User: A lone phenylalanine stands out at this site, on a helix among small alanines. The target is a FAS1-like dehydratase domain-containing protein from Streptomyces, possibly just one domain of it, and the binder is a nanobody.

Target sequence: MTERPAPPPPAAPPTVLRCGPYALDRERIAAFAAALGDPHPAYTDPAAARALGHPDTLAPPTYLATLAAHAEDQLLGAWDDFTTDGAVHRSQSLRHARPAHAGDTLHATVRLAGATTLADRRLLTVECAFHDADGLWVATTTSSLLCPATAPRPGRRPLDPTGSEHP

Starting nanobody: QVQLVESGGGLVQPGGSLRLSCAASRSISSFFFIGWYRQAPGKERESVASHLVYGGAIYADSVKGRFTISRDNAKNTVYLQMNSLKPEDTAVYYCTTYDRSTGELSWGQGTQVTVSS

In silico complex, binder last:
């Protein structure tokens, strides 16, 4: 027998992570909407948002996507066999029970829902579910990313104190 | 923290063209969006063009059909092609992106564009 079975790795990197809380406020929402070039008055004027039946200024769906991107980065950063640097962002979708608004505090549950290995690439599906302070579901994003693979650090897939492995 | 450096500004006659570049200190494929803003003397900054990482571009009405935003991920560079320039386009142009590490907008130093006969 030329090769011994490797011992089981220690706990694998998480496939689910809780991120946040993300506190939404009027000033950051308005600055983001202005930066994006989306002038919808419900993003900047609470009276306009209330006229549409919402408690306060709305976060654009793209603002939630930025929070999802932050949460995705936290989850995927625990894995060392690929990198989000140089990733191709293939698609993102959003579904929601309601729009998020200023005054929300959102808790994210981000999950690596799928991973396919292709040579020097990883095709990832990542879901990020947002719940409010009362635990009610607000929105879920689903992202598809194609990431460059990296050589795993020698040893094992979470942090491993053993050195490089060479053939 | 990402560093953004704009270049390509200059003096051009009305009807002329310029191409602005924004070089990033790390991969632009991870940025949520990349945008161009401009600020004329005595005016507030205004959005010119934005490109989302998942596709799509947003242009200010005043530049639609004249300006095109694009990116080259291999060079970590974003471009703003500006055609049919008008005196009203005179401003300092800034590149901006959403910086994941701080959760805030990151801005470059700006490049001057002057459209004058």
């Amino acid at each position: 027998m030329t090769e011994r079975p490797a011992p089981p790795p220690p706990a694998a990197p998480p496939t689910v992570l809780r991120c946040g809380p993300y506190a939404l406020d009027r000033e950051r929402i308005a600055a983001f909407a202005a930066a994006l070039g989306d002038p919808h008055p419900a993003y900047t004027d609470p009276a306009a948002a209330r006229a549409l039946g919402h408690p306060d200024t709305l976060a654009p769906p793209t603002y939630l996507a930025t929070l999802a991107a932050h949460a995705e980065d936290q989850l995927l950063g625990a894995w060392d066999d690929f990198t989000t640097d140089g990733a191709v962002h293939r698609s993102q979708s959003l579904r929601h029970a309601r729009p998020a608004h200023a005054g929300d505090t959102l808790h994210a549950t981000v999950r690596l829902a799928g991973a396919t290995t292709l040579a020097d690439r990883r095709l990832l599906t990542v879901e990020c579910a947002f719940h409010d302070a009362d635990g009610l579901w607000v929105a879920t994003t689903t992202s598809s990313l194609l990431c460059p693979a990296t050589a795993p650090r020698p040893g094992r897939r979470p942090l491993d104190p053993t050195g490089s492995e060479h053939p | 923290q990402v560093q953004l450096v704009e270049s390509g500004g200059g003096l051009v006659q009305p009807g002329g063209s310029l191409r602005l570049s924004c070089a990033a200190s790390r991969s632009i494929s991870s940025f949520f969006f990349i945008g161009w803003y401009r600020q004329a003397p005595g005016k507030e900054r205004e959005s010119v063009a934005s490109h989302l990482v998942y596709g799509g571009a947003i242009y200010a009405d005043s530049v639609k059909g004249r300006f095109t935003i694009s990116r080259d991920n291999a060079k970590n560079t974003v471009y703003l092609q500006m055609n049919s320039l008008k005196p009203e386009d005179t401003a300092v142009y800034y590149c901006t992106t959403y910086d994941r590490s701080t959760g805030e907008l990151s801005w470059g130093q700006g490049t001057q564009v002057t459209v004058s006969s």

How should I read the comparisons?

Expert: Every structure and every change in binding here comes from computation, not from experiment. Each mutant is built on the running best and ranked against it. Numbering is sequential along each chain, with no antibody scheme. The starting nanobody has no reliably predicted pose.

User: What happens with F32W, in the nanobody's CDR1?

Expert: The mutant ranks lower, so the starting sequence remains the running best. Tryptophan offers a larger ring, but neither version settles convincingly on the target, and there are no dependable contacts to explain the drop.

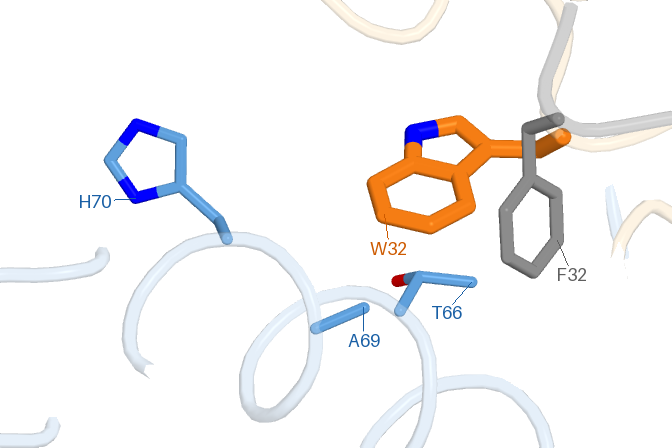
F32W near target T66, A69 and H70, with the old binder laid onto the new pose, the old side chain gray, the new one orange and target residues blue. Here and below, any dashes link polar atoms that lie close in one sampled model; the text counts only contacts that most of the models share.

User: And I58M, in CDR2?

Expert: It ranks higher and becomes the running best. A credible pose now emerges, with the methionine against target L36. That is a natural nonpolar pairing, though the gain could just as well come from removing isoleucine, whose branching near the backbone may constrain the loop.

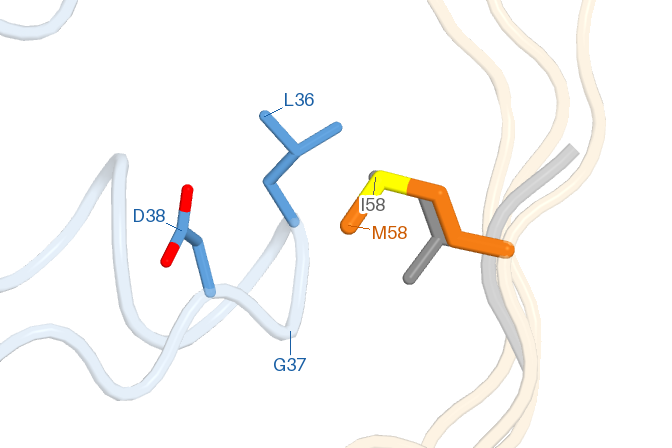
I58M beside target L36, G37 and D38.

User: How does Y98F fare, in CDR3?

Expert: It ranks far lower and is dropped. The tyrosine rests on target F32 and T66, whereas the phenylalanine mutant has no trustworthy pose. Only the hydroxyl differs, so that group seems to matter, but no hydrogen bond to the target shows why.

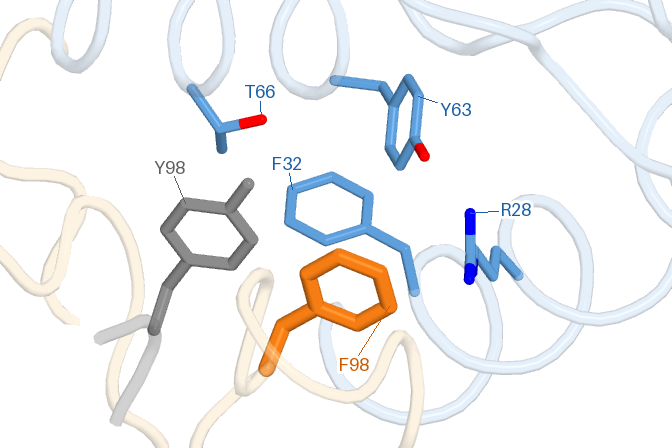
Y98F with target R28, F32, Y63 and T66.

User: What about S30N, in CDR1?

Expert: This swap ranks lower. The serine just grazes target T84, G86, A87 and H89, and with asparagine the pose becomes uncertain. A larger polar group may fit poorly at this edge, although such faint contacts are thin evidence.

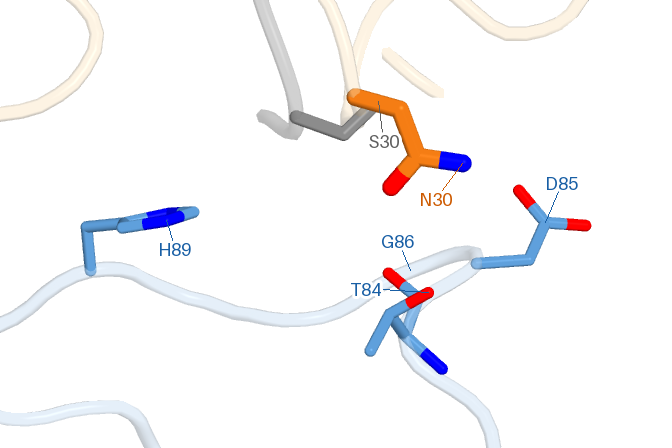
S30N near target T84, D85, G86 and H89.

User: And S27L, in the same loop?

Expert: The mutant ranks much lower, and serine stays. S27 brushes target D85 and G86, while the leucine version cannot be placed with confidence. A bulky hydrocarbon is plausibly a poor neighbor for an aspartate and exposed loop backbone.

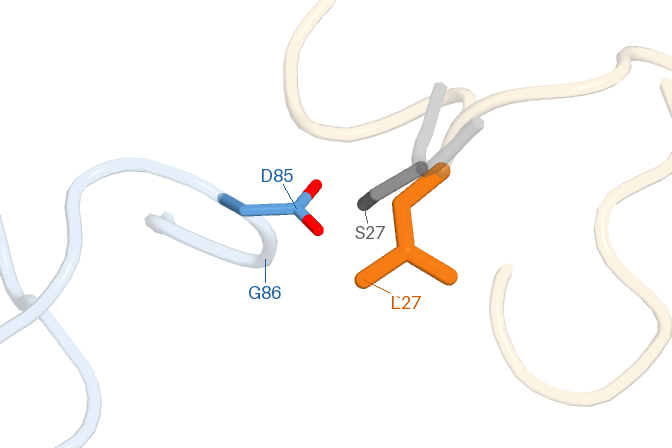
S27L near target D85 and G86, with the mutant laid onto the earlier design's pose.

User: What does G103F do in CDR3?

Expert: It ranks far higher and joins M58 in the running best. Glycine makes no lasting contact, but the new ring lies against target Y22, T66, L67 and H70. Covering those aromatic and aliphatic surfaces probably drives the gain.

The interface adjusts elsewhere too. Nanobody S47 gains a hydrogen bond to the backbone of target A35, while nanobody V53, Y54 and R100 lose their packing on target H89, S91 and A69, respectively.

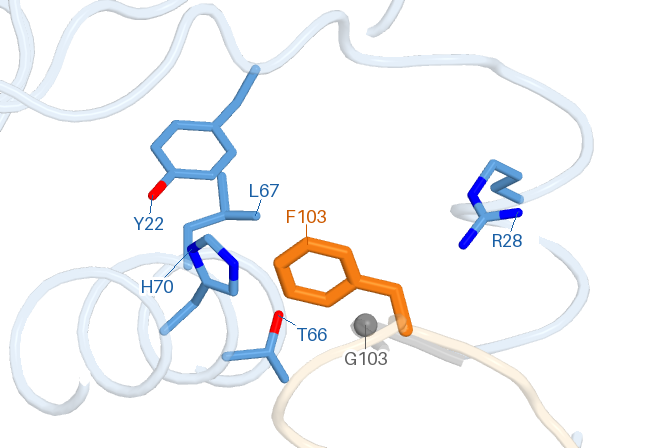
G103F with target Y22, R28, T66, L67 and H70.

User: How about S50G, in CDR2?

Expert: Glycine ranks lower and is not kept. The serine lightly touches target A35 and L36, and glycine holds no steady contact. Nanobody Y37 gains a hydrogen bond to the backbone of target A34, but nanobody F33 comes off target F32. Removing the side chain may loosen the support around this helix.

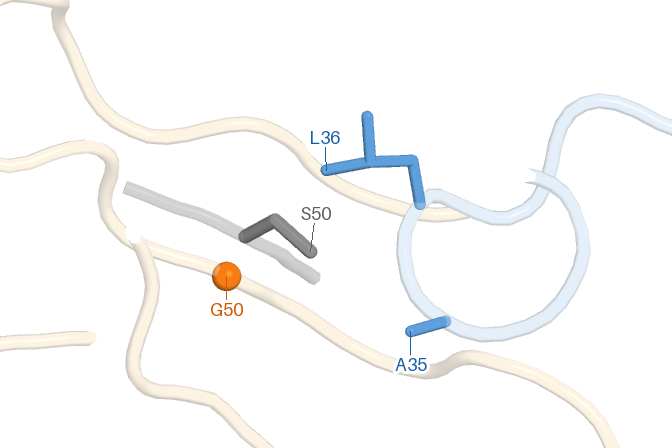
S50G beside target A35 and L36.

User: What comes of F33I, in CDR1?

Expert: The mutant ranks higher, so I33 is carried forward. Both side chains pack on target F32, A35 and L36, and the contact differences lie around them. Nanobody F32 gains target A69, and nanobody Y37 packs on target A34 and hydrogen bonds to its backbone. Nanobody S47 loses its bond to target A35, and nanobody L105 leaves target A31. The smaller isoleucine may cover the same nonpolar patch while letting its neighbors seat better.

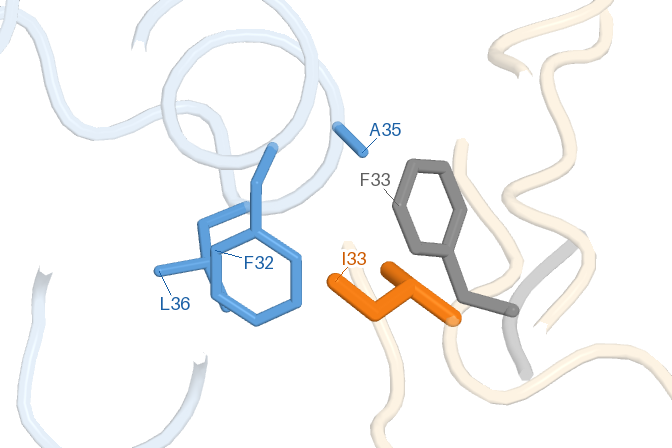
F33I against target F32, A35 and L36.

User: Back at position 58, what about M58N?

Expert: It ranks higher, and asparagine replaces methionine in the running best. By now the methionine only skims target L36, and asparagine has no persistent target contact. Elsewhere, nanobody Y54 gains a hydrogen bond to target E72 and nanobody L105 returns to target A31, while nanobody S27 loses a hydrogen bond to target D85. The benefit looks indirect, perhaps through the shape of CDR2, so nonpolar packing at 58 appears unnecessary.

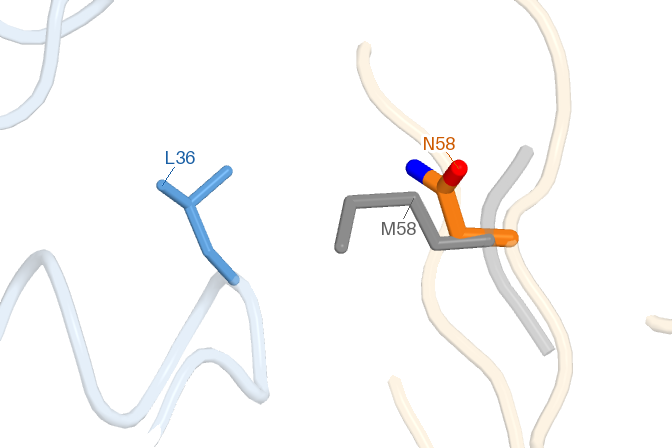
M58N near target L36.

User: And L105K, in CDR3?

Expert: That mutant ranks far lower. Leucine lies across target A31 and A35, and with lysine no reliable pose remains. Alanine methyl groups suit a hydrocarbon partner and would offer nothing to compensate a charge pulled out of water.

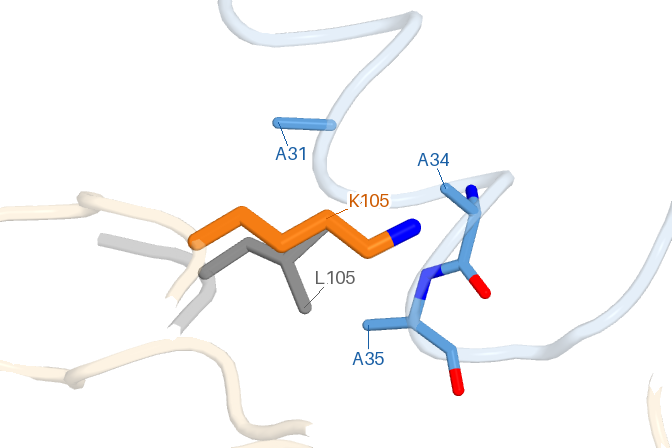
L105K near target A31, A34 and A35, with the mutant laid onto the earlier design's pose.

User: How does R100L compare, also in CDR3?

Expert: It ranks much lower, so arginine stays. R100 packs on target A69 and forms a salt bridge with target D73, while leucine touches target T66 instead. Nanobody Y54 gives up its bond to target E72 and trades packing on target S143 for a hydrogen bond to it. Nanobody F103 leaves target Y22 and picks up target R28. Leucine may be too short to occupy the arginine's place, unsettling its neighbors.

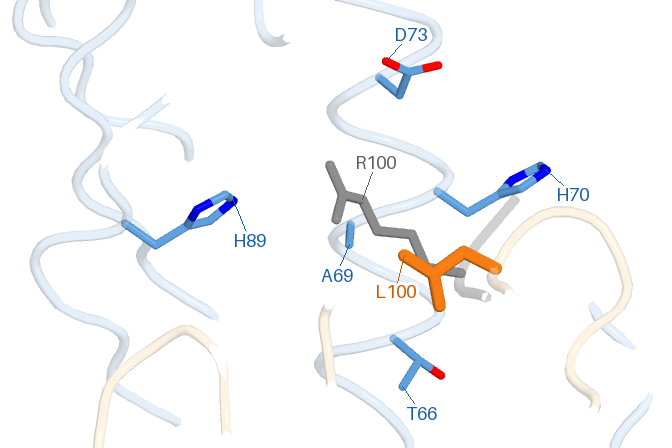
R100L with target T66, A69, H70, D73 and H89.

User: What about F103M?

Expert: The two rank about level, and phenylalanine is retained. In the running best, the ring packs on target Y22, L67 and H70. Methionine keeps L67 and H70 and exchanges Y22 for T66. This suggests that a long nonpolar side chain can serve here without being aromatic.

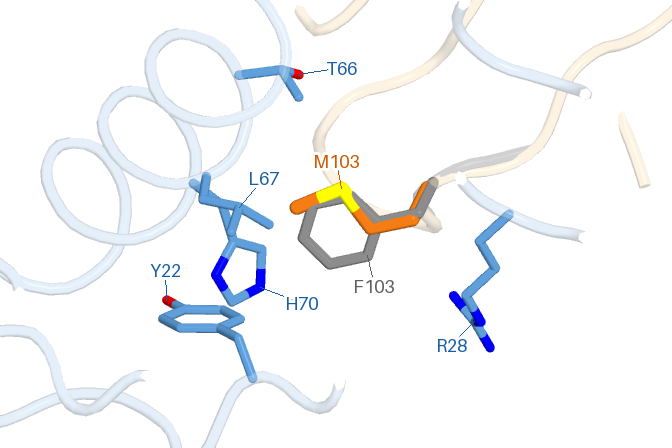
F103M with target Y22, R28, T66, L67 and H70.

User: And Y98E?

Expert: Glutamate ranks far lower. The tyrosine now covers target F32, A35 and T66, and the mutant has no convincing pose. The swap removes a broad ring and brings a negative charge to a mostly nonpolar surface, and either could be costly.

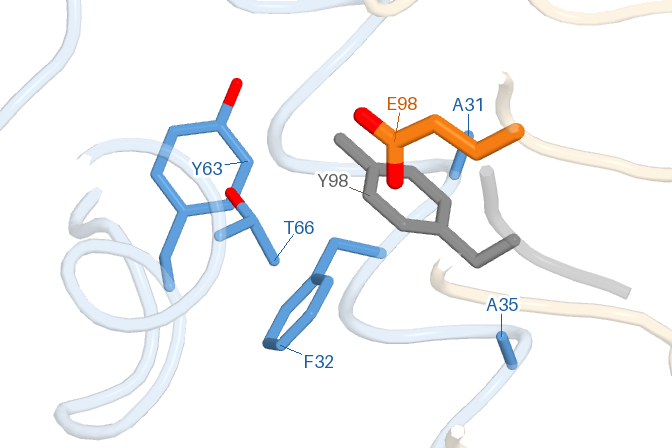
Y98E with target A31, F32, A35, Y63 and T66.

User: Where does F103D land?

Expert: It ranks far below the running best. Aspartate abandons target Y22, L67 and H70 to pack on target R28 and form a salt bridge with it. Nanobody Y98 gains target A31, and nanobody L105 shifts from there to target A34. The new ion pair apparently cannot repay the lost packing, perhaps because water competes well for exposed charges.

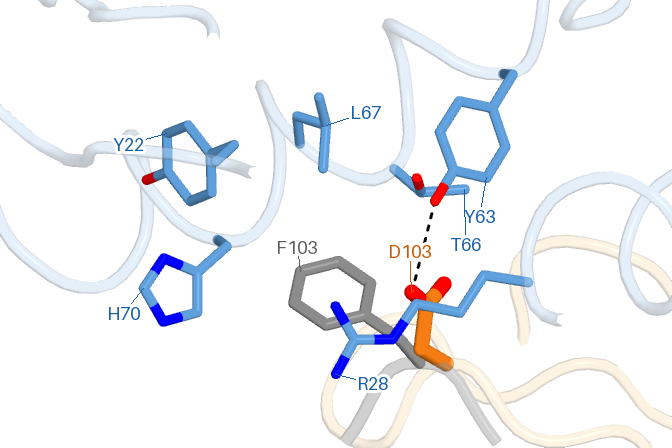
F103D with target Y22, R28, Y63, T66, L67 and H70.

User: What happens with F103V?

Expert: Valine ranks much lower too. It reaches only target H70, losing Y22 and L67. Nanobody F32 gains target H89, and nanobody Y37 packs on target A35 and bonds to its backbone. However, nanobody S47 leaves target G37, and nanobody Y54 loses target E72 and S143. Set beside methionine, this implies that position 103 needs reach as well as nonpolar character.

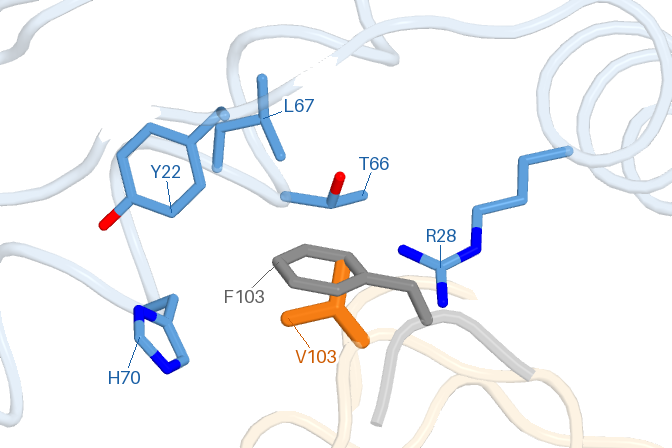
F103V with target Y22, R28, T66, L67 and H70.

User: How does Y98R do?

Expert: The mutant ranks lower and is set aside. The nanobody takes a different pose, in which arginine packs on target A69 and D73 and forms salt bridges with target E72 and D73, away from the tyrosine's patch of F32, A35 and T66. Because the pose changes, the drop cannot be pinned on one contact. Still, tyrosine outranks all three replacements, which suggests its ring and hydroxyl work together.

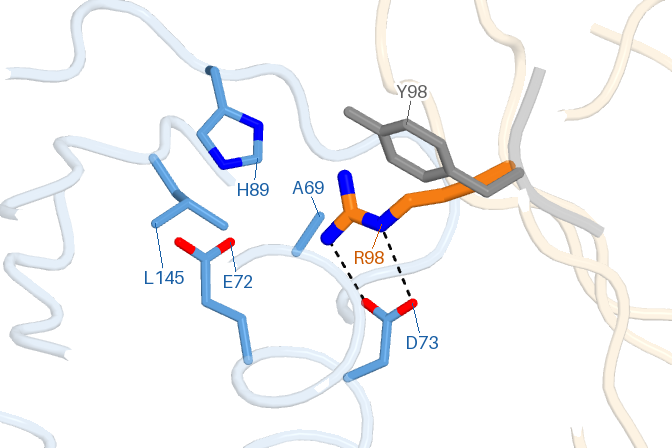
Y98R with target A69, E72, D73, H89 and L145, with the old binder laid onto the new pose.

User: And Y54L, in CDR2?

Expert: Leucine ranks lower. The tyrosine packs on target H89, S91, Q92 and S143 along the strands and hydrogen bonds to target E72. Leucine keeps the first three but loses S143 and E72. Nanobody V53 also leaves target H89, and nanobody L105 leaves target A31. A flat ring with a polar tip probably suits this rather polar surface better.

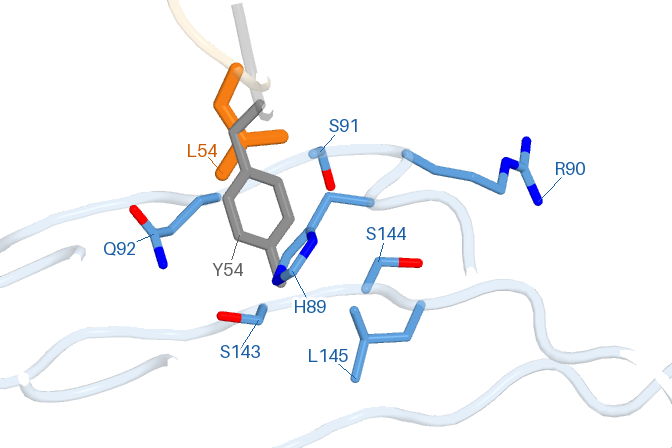
Y54L with target H89, R90, S91, Q92, S143, S144 and L145.

User: What about R100F?

Expert: Its rank is essentially unchanged, and arginine is kept. Phenylalanine packs on target A69 and D73, with no salt bridge. Given the leucine result, reaching this part of the helix seems more important than charge. Nanobody Y54 loses its bond to target E72 and its packing on target S143, so those contacts do not look indispensable either.

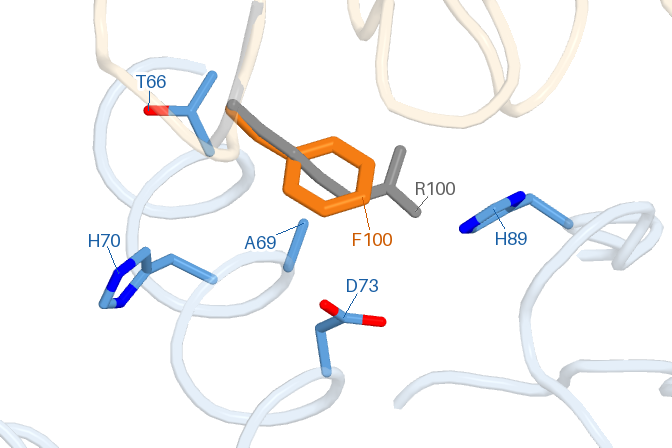
R100F with target T66, A69, H70, D73 and H89.

User: Which design comes out on top overall?

Expert: The one carrying F33I, I58N and G103F relative to the start. It ranks far higher than the starting nanobody, and its interface is predicted with confidence.

Final nanobody: QVQLVESGGGLVQPGGSLRLSCAASRSISSFFIIGWYRQAPGKERESVASHLVYGGANYADSVKGRFTISRDNAKNTVYLQMNSLKPEDTAVYYCTTYDRSTFELSWGQGTQVTVSS

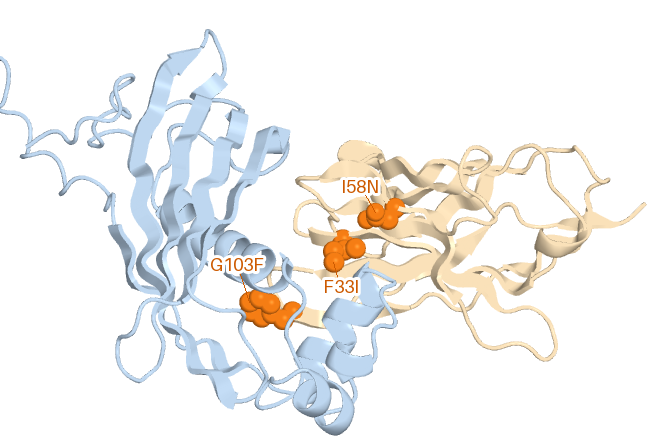
The whole final complex, with the target pale blue, the nanobody pale orange and the side chains that differ from the start as orange spheres.

User: So what does this target want from a binder?

Expert: The predictions favor broad, mostly nonpolar coverage of two helical stretches. On target A31 to L36, they prefer isoleucine at nanobody position 33, leucine at 105 and tyrosine at 98, which also reaches target T66. Nanobody F32 spans target F32, A65, T66 and A69, and nanobody L52 covers target L36 and T62. Nanobody Y37 and S50 add hydrogen bonds to the backbone of target A34 and L36.

Position 103 does best with a large nonpolar side chain, phenylalanine or methionine, against target L67 and H70. Position 100 needs to reach target A69 and D73, with arginine or phenylalanine. Tyrosine is favored at 54 over the target's strands, as are serines at 27, 30 and 50, and asparagine at 58, which makes no steady contact.

The predictions argue against putting charges at 98, 103 or 105, removing the hydroxyl at 98, shortening the side chains at 100 or 103, and adding bulk at 27, 30 or 32. Here, gaining a salt bridge does not make up for giving up packing on the nonpolar patches.